# Side-chain replacements in a minibinder against D-aminoacyl-tRNA deacylase

The target was D-aminoacyl-tRNA deacylase from Tissierellia.

Target sequence: MIALIQVTDGVKLSIDDKVYNETTNKTLLVLLGVKDDDTIEDVDYIVKKIPKLRIFKDEDDKLNLSALDVGASLFVVSQFTLYAKCRKGNRPSFDRSAGYEKGKEFYEMVVDKLKSTGLDVKTGSFGAMMDIEFNNNGPVTIILDSNE

Starting binder sequence: GLSDEELAKAIEEAVEEIYEEAKKNGEKADPKSLLAAVLTLAAQGPIRISIREDPGRRSVTIRVYNPETGKLIVEVKFVAN

Computed backbone of the complex, before any changes:
């Protein structure tokens, strides 16, 4: 299971040109990819790590604070391409992404478990065409991979 | 910091390097590496990002904007296999 994580000052997600969900506070944007052979152990790894990552700046401008420390929102969006390959090129490749039903089930399980932290959790709509807008103030983009 | 033109060039060059490195290894480029490269380069102060996911076309489009002028700095689009 892969989570691509970006620190933001808020996220606006739109479906069919209408705002579906929005945050205006410190927010972790989490782009989640579910692998075909993911298990509950992969879910538990991702869910344990995300709230405790020390990726927010403290008073000394050092990355010492977690989402739990600062009370950030978590904005969790399914990203179907994280286990895909780009089409450019003629070599056949295998997509390791979970199918729709497993992908949705495991995505929803991650969301539900993250809600138990007490942090605000916002989502997109699984399988929808989505526009995700945010200001990138840095300083970090993190990839969590449960298989590493 | 980078000007808008320098940032656009840096992102385009990083994307091209990812495609060329994958080609050298006999592989297709990795969308998560493309996303991470764009976001990392666009972290040099307030930069507006728009990510469009289109599951029907199996495509992702990333647009990077100047937050003050609203002008498009660079667009990166990829289509998944």
């Amino acid at each position: 299971m892969i989570a691509l994580i970006q620190v933001t000052d808020g996220v606006k997600l739109s479906i069919d040109d209408k705002v579906y969900n929005e945050t205006t506070n410190k927010t972790l944007l989490v782009l989640l990819g579910v692998k075909d052979d993911d298990t509950i152990e992969d879910v538990d790894y991702i869910v344990k790590k995300i709230p405790k990552l020390r990726i927010f700046k403290d008073e000394d401008d050092k990355l010492n604070l977690s989402a739990l420390d600062v009370g950030a929102s978590l904005f969790v969006v399914s990203q179907f391409t994280l286990y895909a390959k780009c089409r450019k090129g003629n070599r056949p490749s295998f997509d390791r992404s979970a199918g729709y039903e497993k992908g949705k089930e495991f995505y929803e399980m991650v969301v539900d478990k993250l809600k138990s932290t007490g942090l605000d959790v916002k989502t997109g709509s699984f399988g929808a065409m989505m526009d995700i807008e945010f200001n990138n103030n840095g300083p970090v983009t993190i990839i969590l991979d449960s298989n590493e | 910091g980078l000007s808008d033109e320098e940032l656009a060039k840096a992102i385009e060059e990083a994307v091209e390097e990812i495609y060329e490195e994958a080609k050298k290894n006999g592989e297709k480029a990795d969308p998560k590496s493309l996303l991470a490269a764009v976001l990392t380069l666009a972290a040099q102060g307030p930069i507006r990002i728009s990510i469009r996911e289109d599951p029907g076309r199996r495509s992702v489009t990333i647009r990077v904007y100047n937050p003050e002028t609203g002008k498009l700095i660079v667009e990166v689009k990829f289509v998944a296999n």

All structures and effects on binding described here were computed, and none was measured.

## R58M

R58, in the binder's second strand, formed a salt bridge with target D95. Its replacement by methionine was predicted to destabilize the complex. M58 lay against target F80 and F94, but these nonpolar contacts apparently did not make up for the lost charge pair. Binder N81 also lost some contact with target K85. The starting design remained the template, the best design so far.

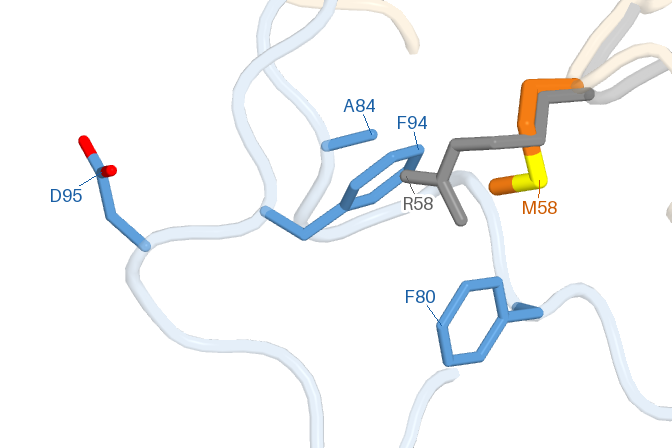
Binder replacement R58M near target F80, A84, F94 and D95, with the old side chain gray, the new one orange and target residues blue. Throughout, dashed lines are the polar contacts of just the one model drawn; the text goes by what most predictions agree on, which may be fewer bonds.

## R48Q and R58N

This variant changed R48, a first-strand residue grazing target F134 and N135, together with R58, the partner of target D95. Predicted affinity was lower, and both were discarded. Q48 remained peripheral, while N58 only brushed target F80. The D95 bridge and some of binder N81's contact with target K85 were again lost, which suggests position 58, although R48Q may have contributed.

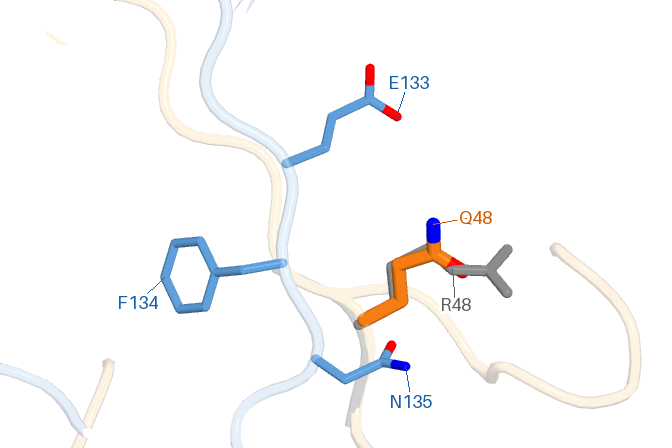
R48Q beside target E133, F134 and N135.

## I47R

Binder loop residue I47 shared a backbone hydrogen bond with target N136. Arginine here was predicted to be advantageous and entered the template. R47 kept that bond and added no steady contact, while binder A42 lost its own bond to N136, so the contacts do not explain the gain.

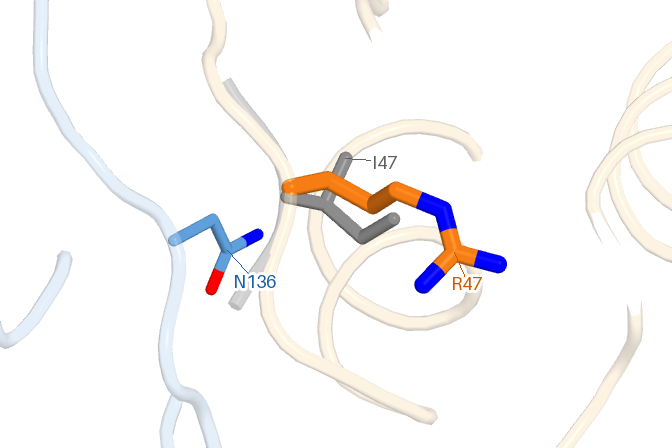
I47R beside target N136.

## P31M

P31, in the binder's second helix, rested against target T81, A84, K85 and C86. Methionine was predicted to stabilize the complex and was carried forward. M31 touched target T81, L82 and C86 and formed a backbone hydrogen bond with A84. Proline lacks an amide hydrogen, so its removal may have allowed this bond, while the longer side chain reached L82. Nearby, binder D30 gained a salt bridge with target K85, although binder L39 lost contact with target F134 and N136.

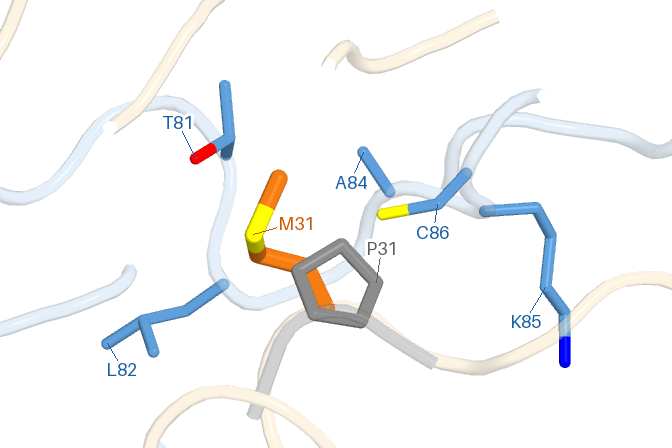
P31M among target T81, L82, A84, K85 and C86.

## Q44A and E53I

In the binder, Q44 of the second helix had no steady target contact, whereas E53 of the first strand touched target Q79 and F80 and bonded to M130 through the backbone. With both replaced, predicted affinity was higher, and the pair joined the template. A44 stayed out of contact. I53 kept Q79 and the backbone bond, and exchanged F80 for target I132. A branched, nonpolar side chain plausibly suits this strand better than a carboxylate, but neither replacement was tested alone.

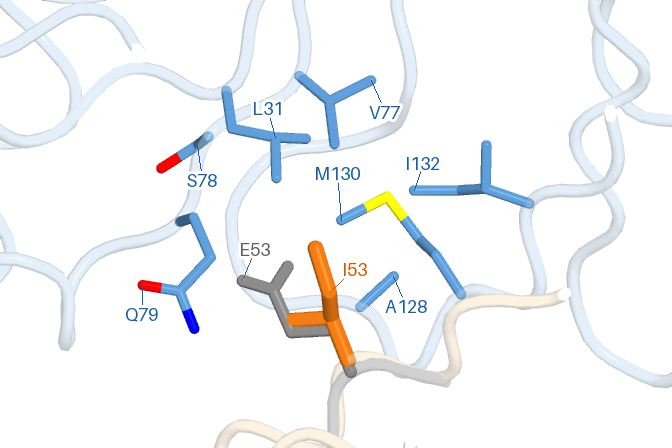
E53I with target L31, V77, S78, Q79, A128, M130 and I132.

## I49T

I49, in the binder's first strand, met target F134 through both packing and a backbone hydrogen bond. Threonine was predicted to be tolerated but brought no advantage, so the template kept isoleucine. T49 preserved both interactions, probably because it too is β-branched and suits a strand.

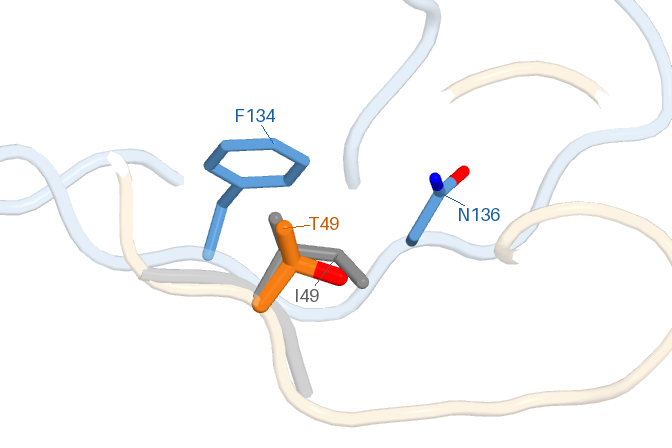
I49T beside target F134 and N136.

## T40A

T40, in the binder's second helix, made only glancing contact with target T141. Alanine left predicted affinity essentially unchanged and was not adopted. A40 was equally marginal, suggesting that the hydroxyl had contributed little.

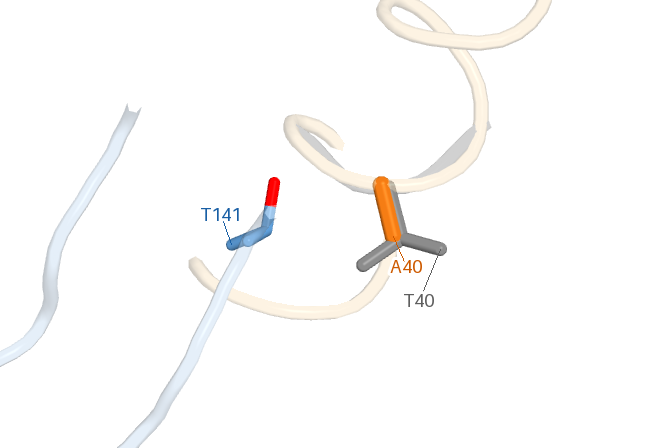
T40A near target T141.

## E27D and I49T

This variant combined a change at binder loop residue E27, which had no steady target contact, with another test of I49, the partner of target F134. The pair was predicted to be neutral, and the template stood. T49 behaved as before, and D27 formed a salt bridge with target K85. That lysine already paired with binder D30, so another acid may have had little to add.

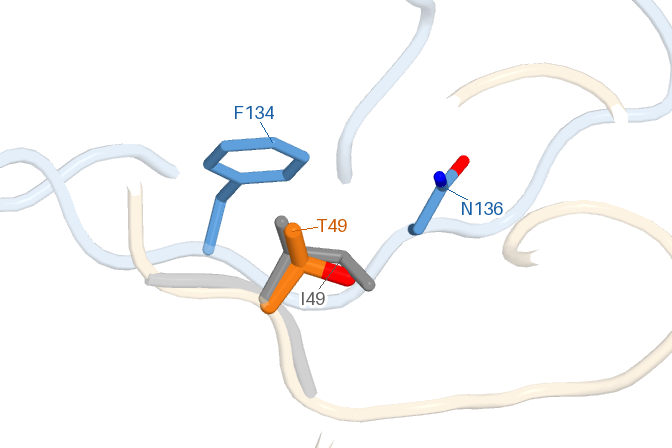
I49T, from the variant with E27D, beside target F134 and N136.

## I53V

Binder I53 touched target Q79 and I132 and bonded to the backbone of M130. Shortening it to valine was predicted to be tolerated, without displacing the template. V53 lost I132 but kept the rest. Reaching I132 therefore seemed dispensable, and nonpolar character or strand preference may matter more here.

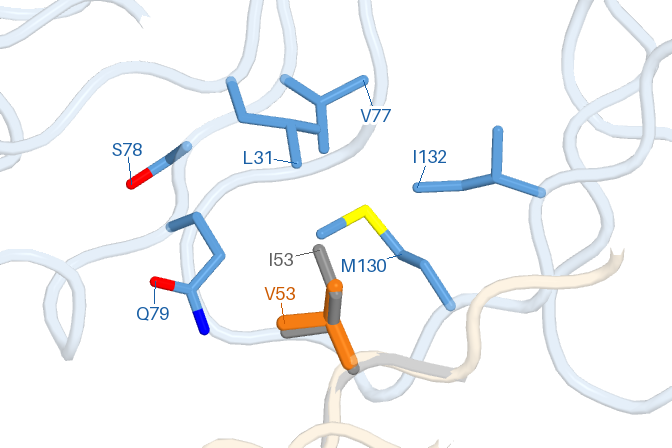
I53V with target L31, V77, S78, Q79, M130 and I132.

## V60I

V60, in the binder's second strand, lay against target Q79. Isoleucine made no appreciable difference to predicted affinity, and valine was retained. The extra carbon found no new partner, which probably explains the result.

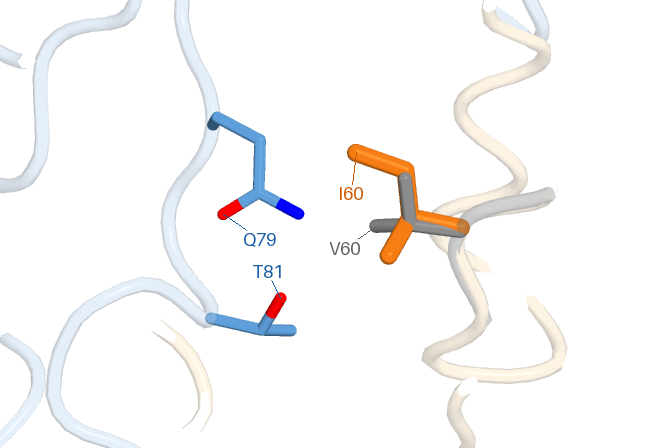
V60I near target Q79 and T81.

## S50I

Binder S50, in the first strand, only skimmed target I132 and E133. Isoleucine was predicted neither to stabilize nor to destabilize the complex and was set aside. I50 leaned on E133, a charged partner likely to offer little hydrophobic reward, and the bridge from binder D30 to target K85 disappeared.

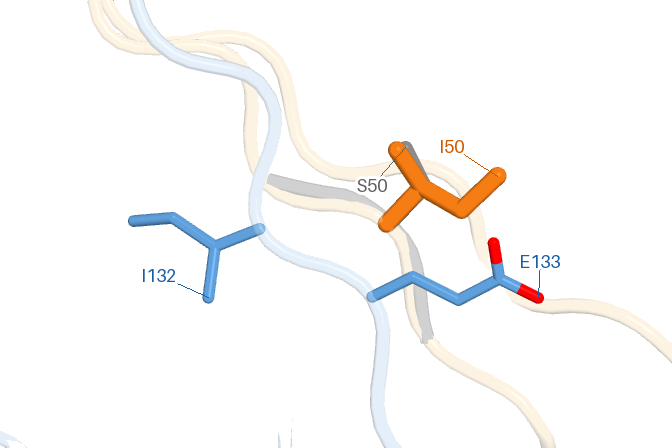
S50I beside target I132 and E133.

## K32M

K32, in the binder's second helix, contacted target I2. With methionine, predicted affinity stayed about level, so the template was unchanged. M32 nestled among target I2, L4, L31, L32 and L82, a chemically suitable setting. Losses elsewhere may have offset this, since binder K28, M31 and I53 gave up contacts with target R91, T81 and I132, respectively.

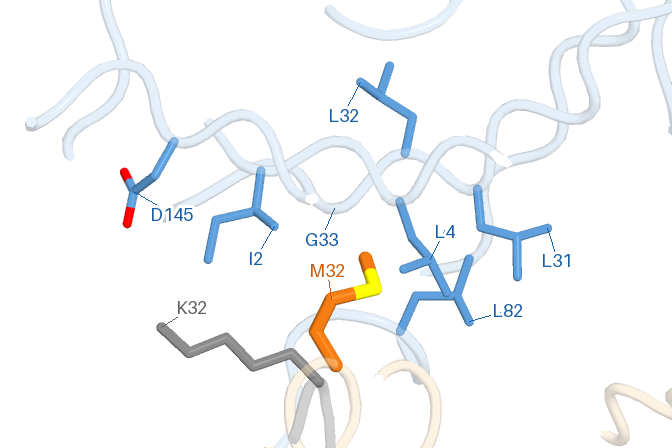
K32M with target I2, L4, L31, L32, G33, L82 and D145.

## A29W

Binder loop residue A29 formed a backbone hydrogen bond with target C86. Tryptophan was predicted to be damaging and was rejected. W29 lost the bond and scarcely reached C86, and binder Y19 and M31 also lost contact with that cysteine. The bulky ring probably prevented the two loops from lying close together.

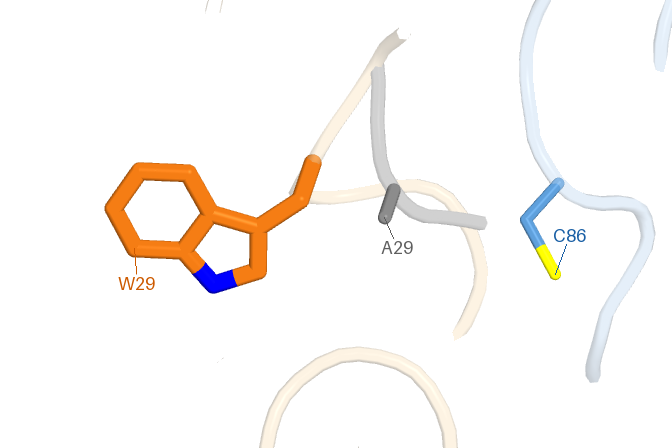
A29W beside target C86.

## P55N

P55, in a binder loop, sat against target F80, G127, A128 and M129. Asparagine was predicted to be tolerated, though without a gain, and proline stayed. N55 kept its contact with G127 and hydrogen-bonded to the backbones of G127 and A128. These bonds may have roughly balanced the lost nonpolar packing.

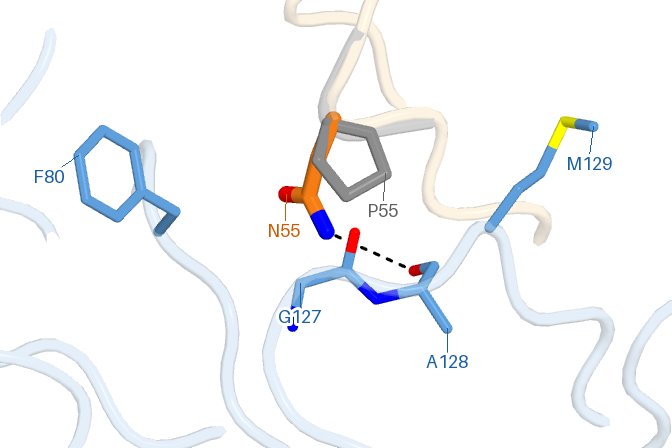
P55N with target F80, G127, A128 and M129.

## K28M

Binder loop residue K28 touched target K85 and hydrogen-bonded to the backbone of R91. Methionine gave similar predicted affinity and was not carried forward. M28 lost the bond but lay along target K85, R87 and S93, apparently an even exchange.

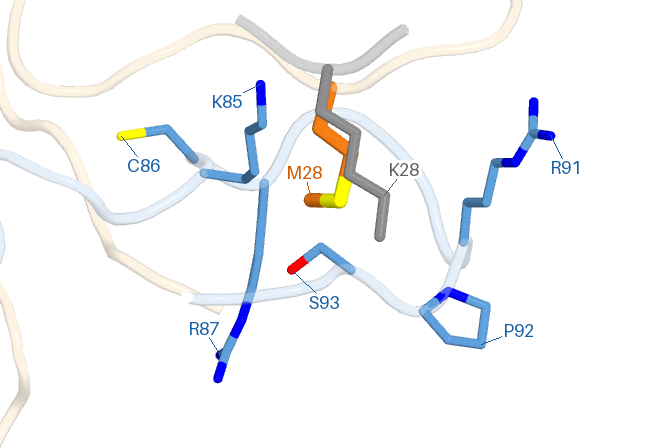
K28M with target K85, C86, R87, R91, P92 and S93.

## Y19Q

Y19, in the binder's first helix, rested on target C86 and K88. Glutamine was predicted to be neutral, leaving the template as it was. Q19 had no steady target contact, implying that the aromatic packing had been worth little.

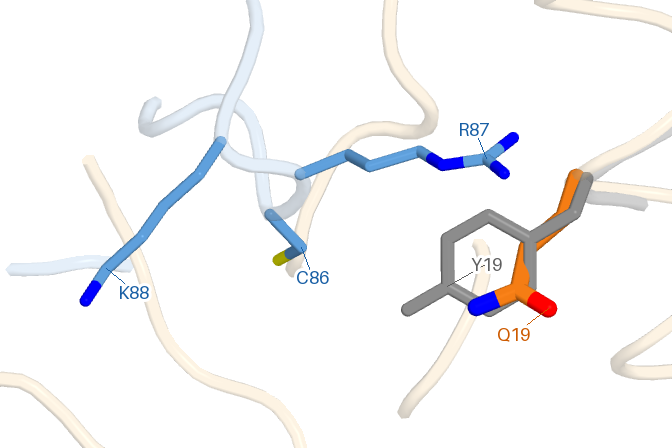
Y19Q near target C86, R87 and K88.

## Y19D

The same binder tyrosine, next to target C86 and K88, was replaced by aspartate. Predicted affinity again held steady, and tyrosine was kept. D19 engaged none of the nearby basic residues, perhaps because it was too short, although binder E27 gained a bridge to target K85.

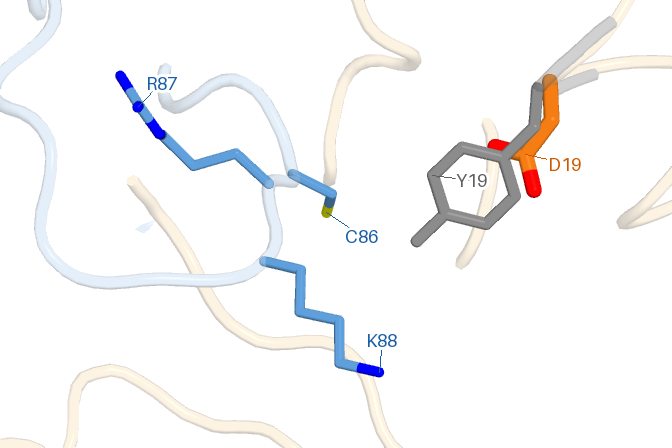
Y19D near target C86, R87 and K88.

## E16Y

E16, in the binder's first helix, formed a salt bridge with target K88. Tyrosine was predicted to be tolerated but did not improve on the template. Y16 made no lasting contact, so the bridge seemed expendable, as solvent-exposed charge pairs often are.

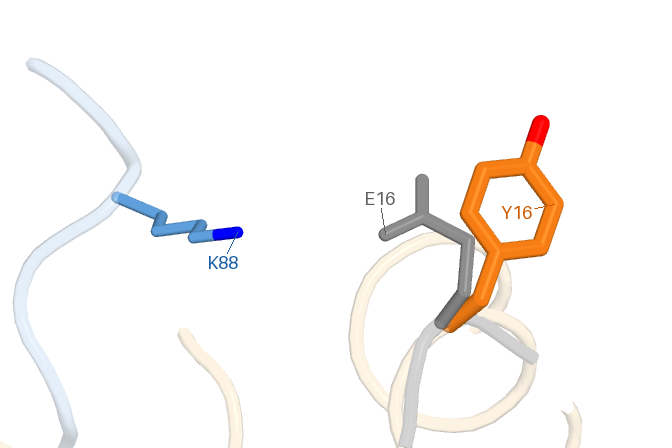
E16Y near target K88.

## Y19R and L35M

This variant altered binder Y19, which lay on target C86 and K88, and second-helix L35, which grazed target L4 and L82. Together they had no evident effect on predicted affinity, and neither was adopted. R19 only brushed target C86, R87 and K88, while M35 settled against L4. The result was consistent with a permissive position 19, though opposing effects could not be excluded.

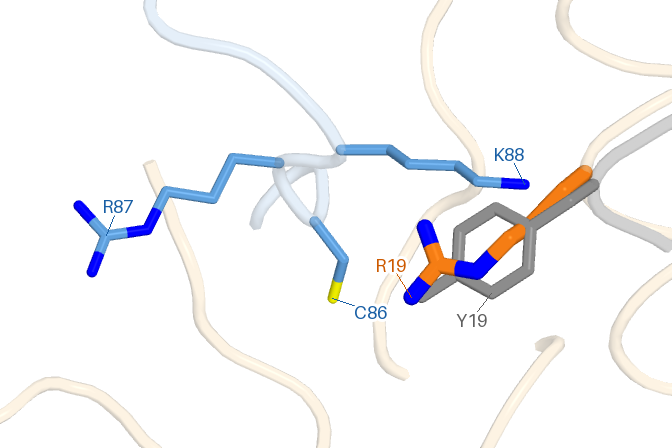
Y19R near target C86, R87 and K88.

## The resulting design

The best design carried P31M, Q44A, I47R and E53I. It was predicted to be far better than the starting binder, with a confidently modelled interface.

Final binder sequence: GLSDEELAKAIEEAVEEIYEEAKKNGEKADMKSLLAAVLTLAAAGPRRISIRIDPGRRSVTIRVYNPETGKLIVEVKFVAN

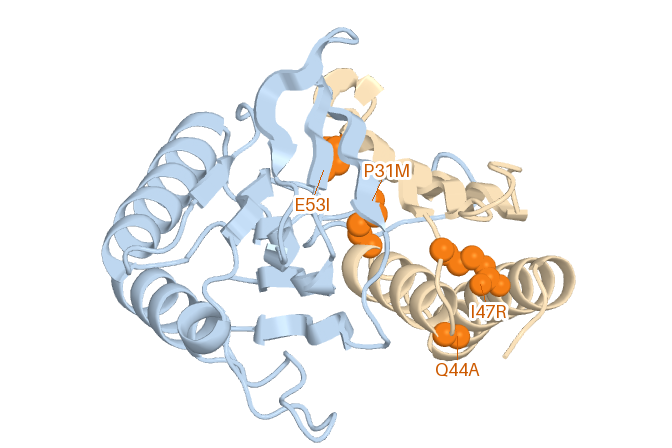
The final complex, with the target pale blue, the binder pale orange and side chains that differ from the start as orange spheres.

## What the target wants from a binder

The predictions favored backbone pairing in two regions. Binder positions 47, 49, 51 and 53 ran along target N136, F134, I132 and M130. β-branched residues suited 49 and 53, with isoleucine or valine serving equally at 53. Arginine was preferred to isoleucine at 47, for reasons that remained unclear.

In the other region, binder positions 29, 31 and 81 bonded to the backbones of target C86, A84 and K85. Here the models favored a small residue at 29 and methionine at 31, which offered both a free amide and nonpolar reach. At 58 they favored arginine, paired with target D95.

The changes to avoid, on these predictions, were bulk at 29, proline at 31 and loss of the positive charge at 58. Binder positions 16, 19, 28, 40 and 55 accepted different chemistry, and extra nonpolar contact at 32 or 50 did not by itself raise predicted affinity.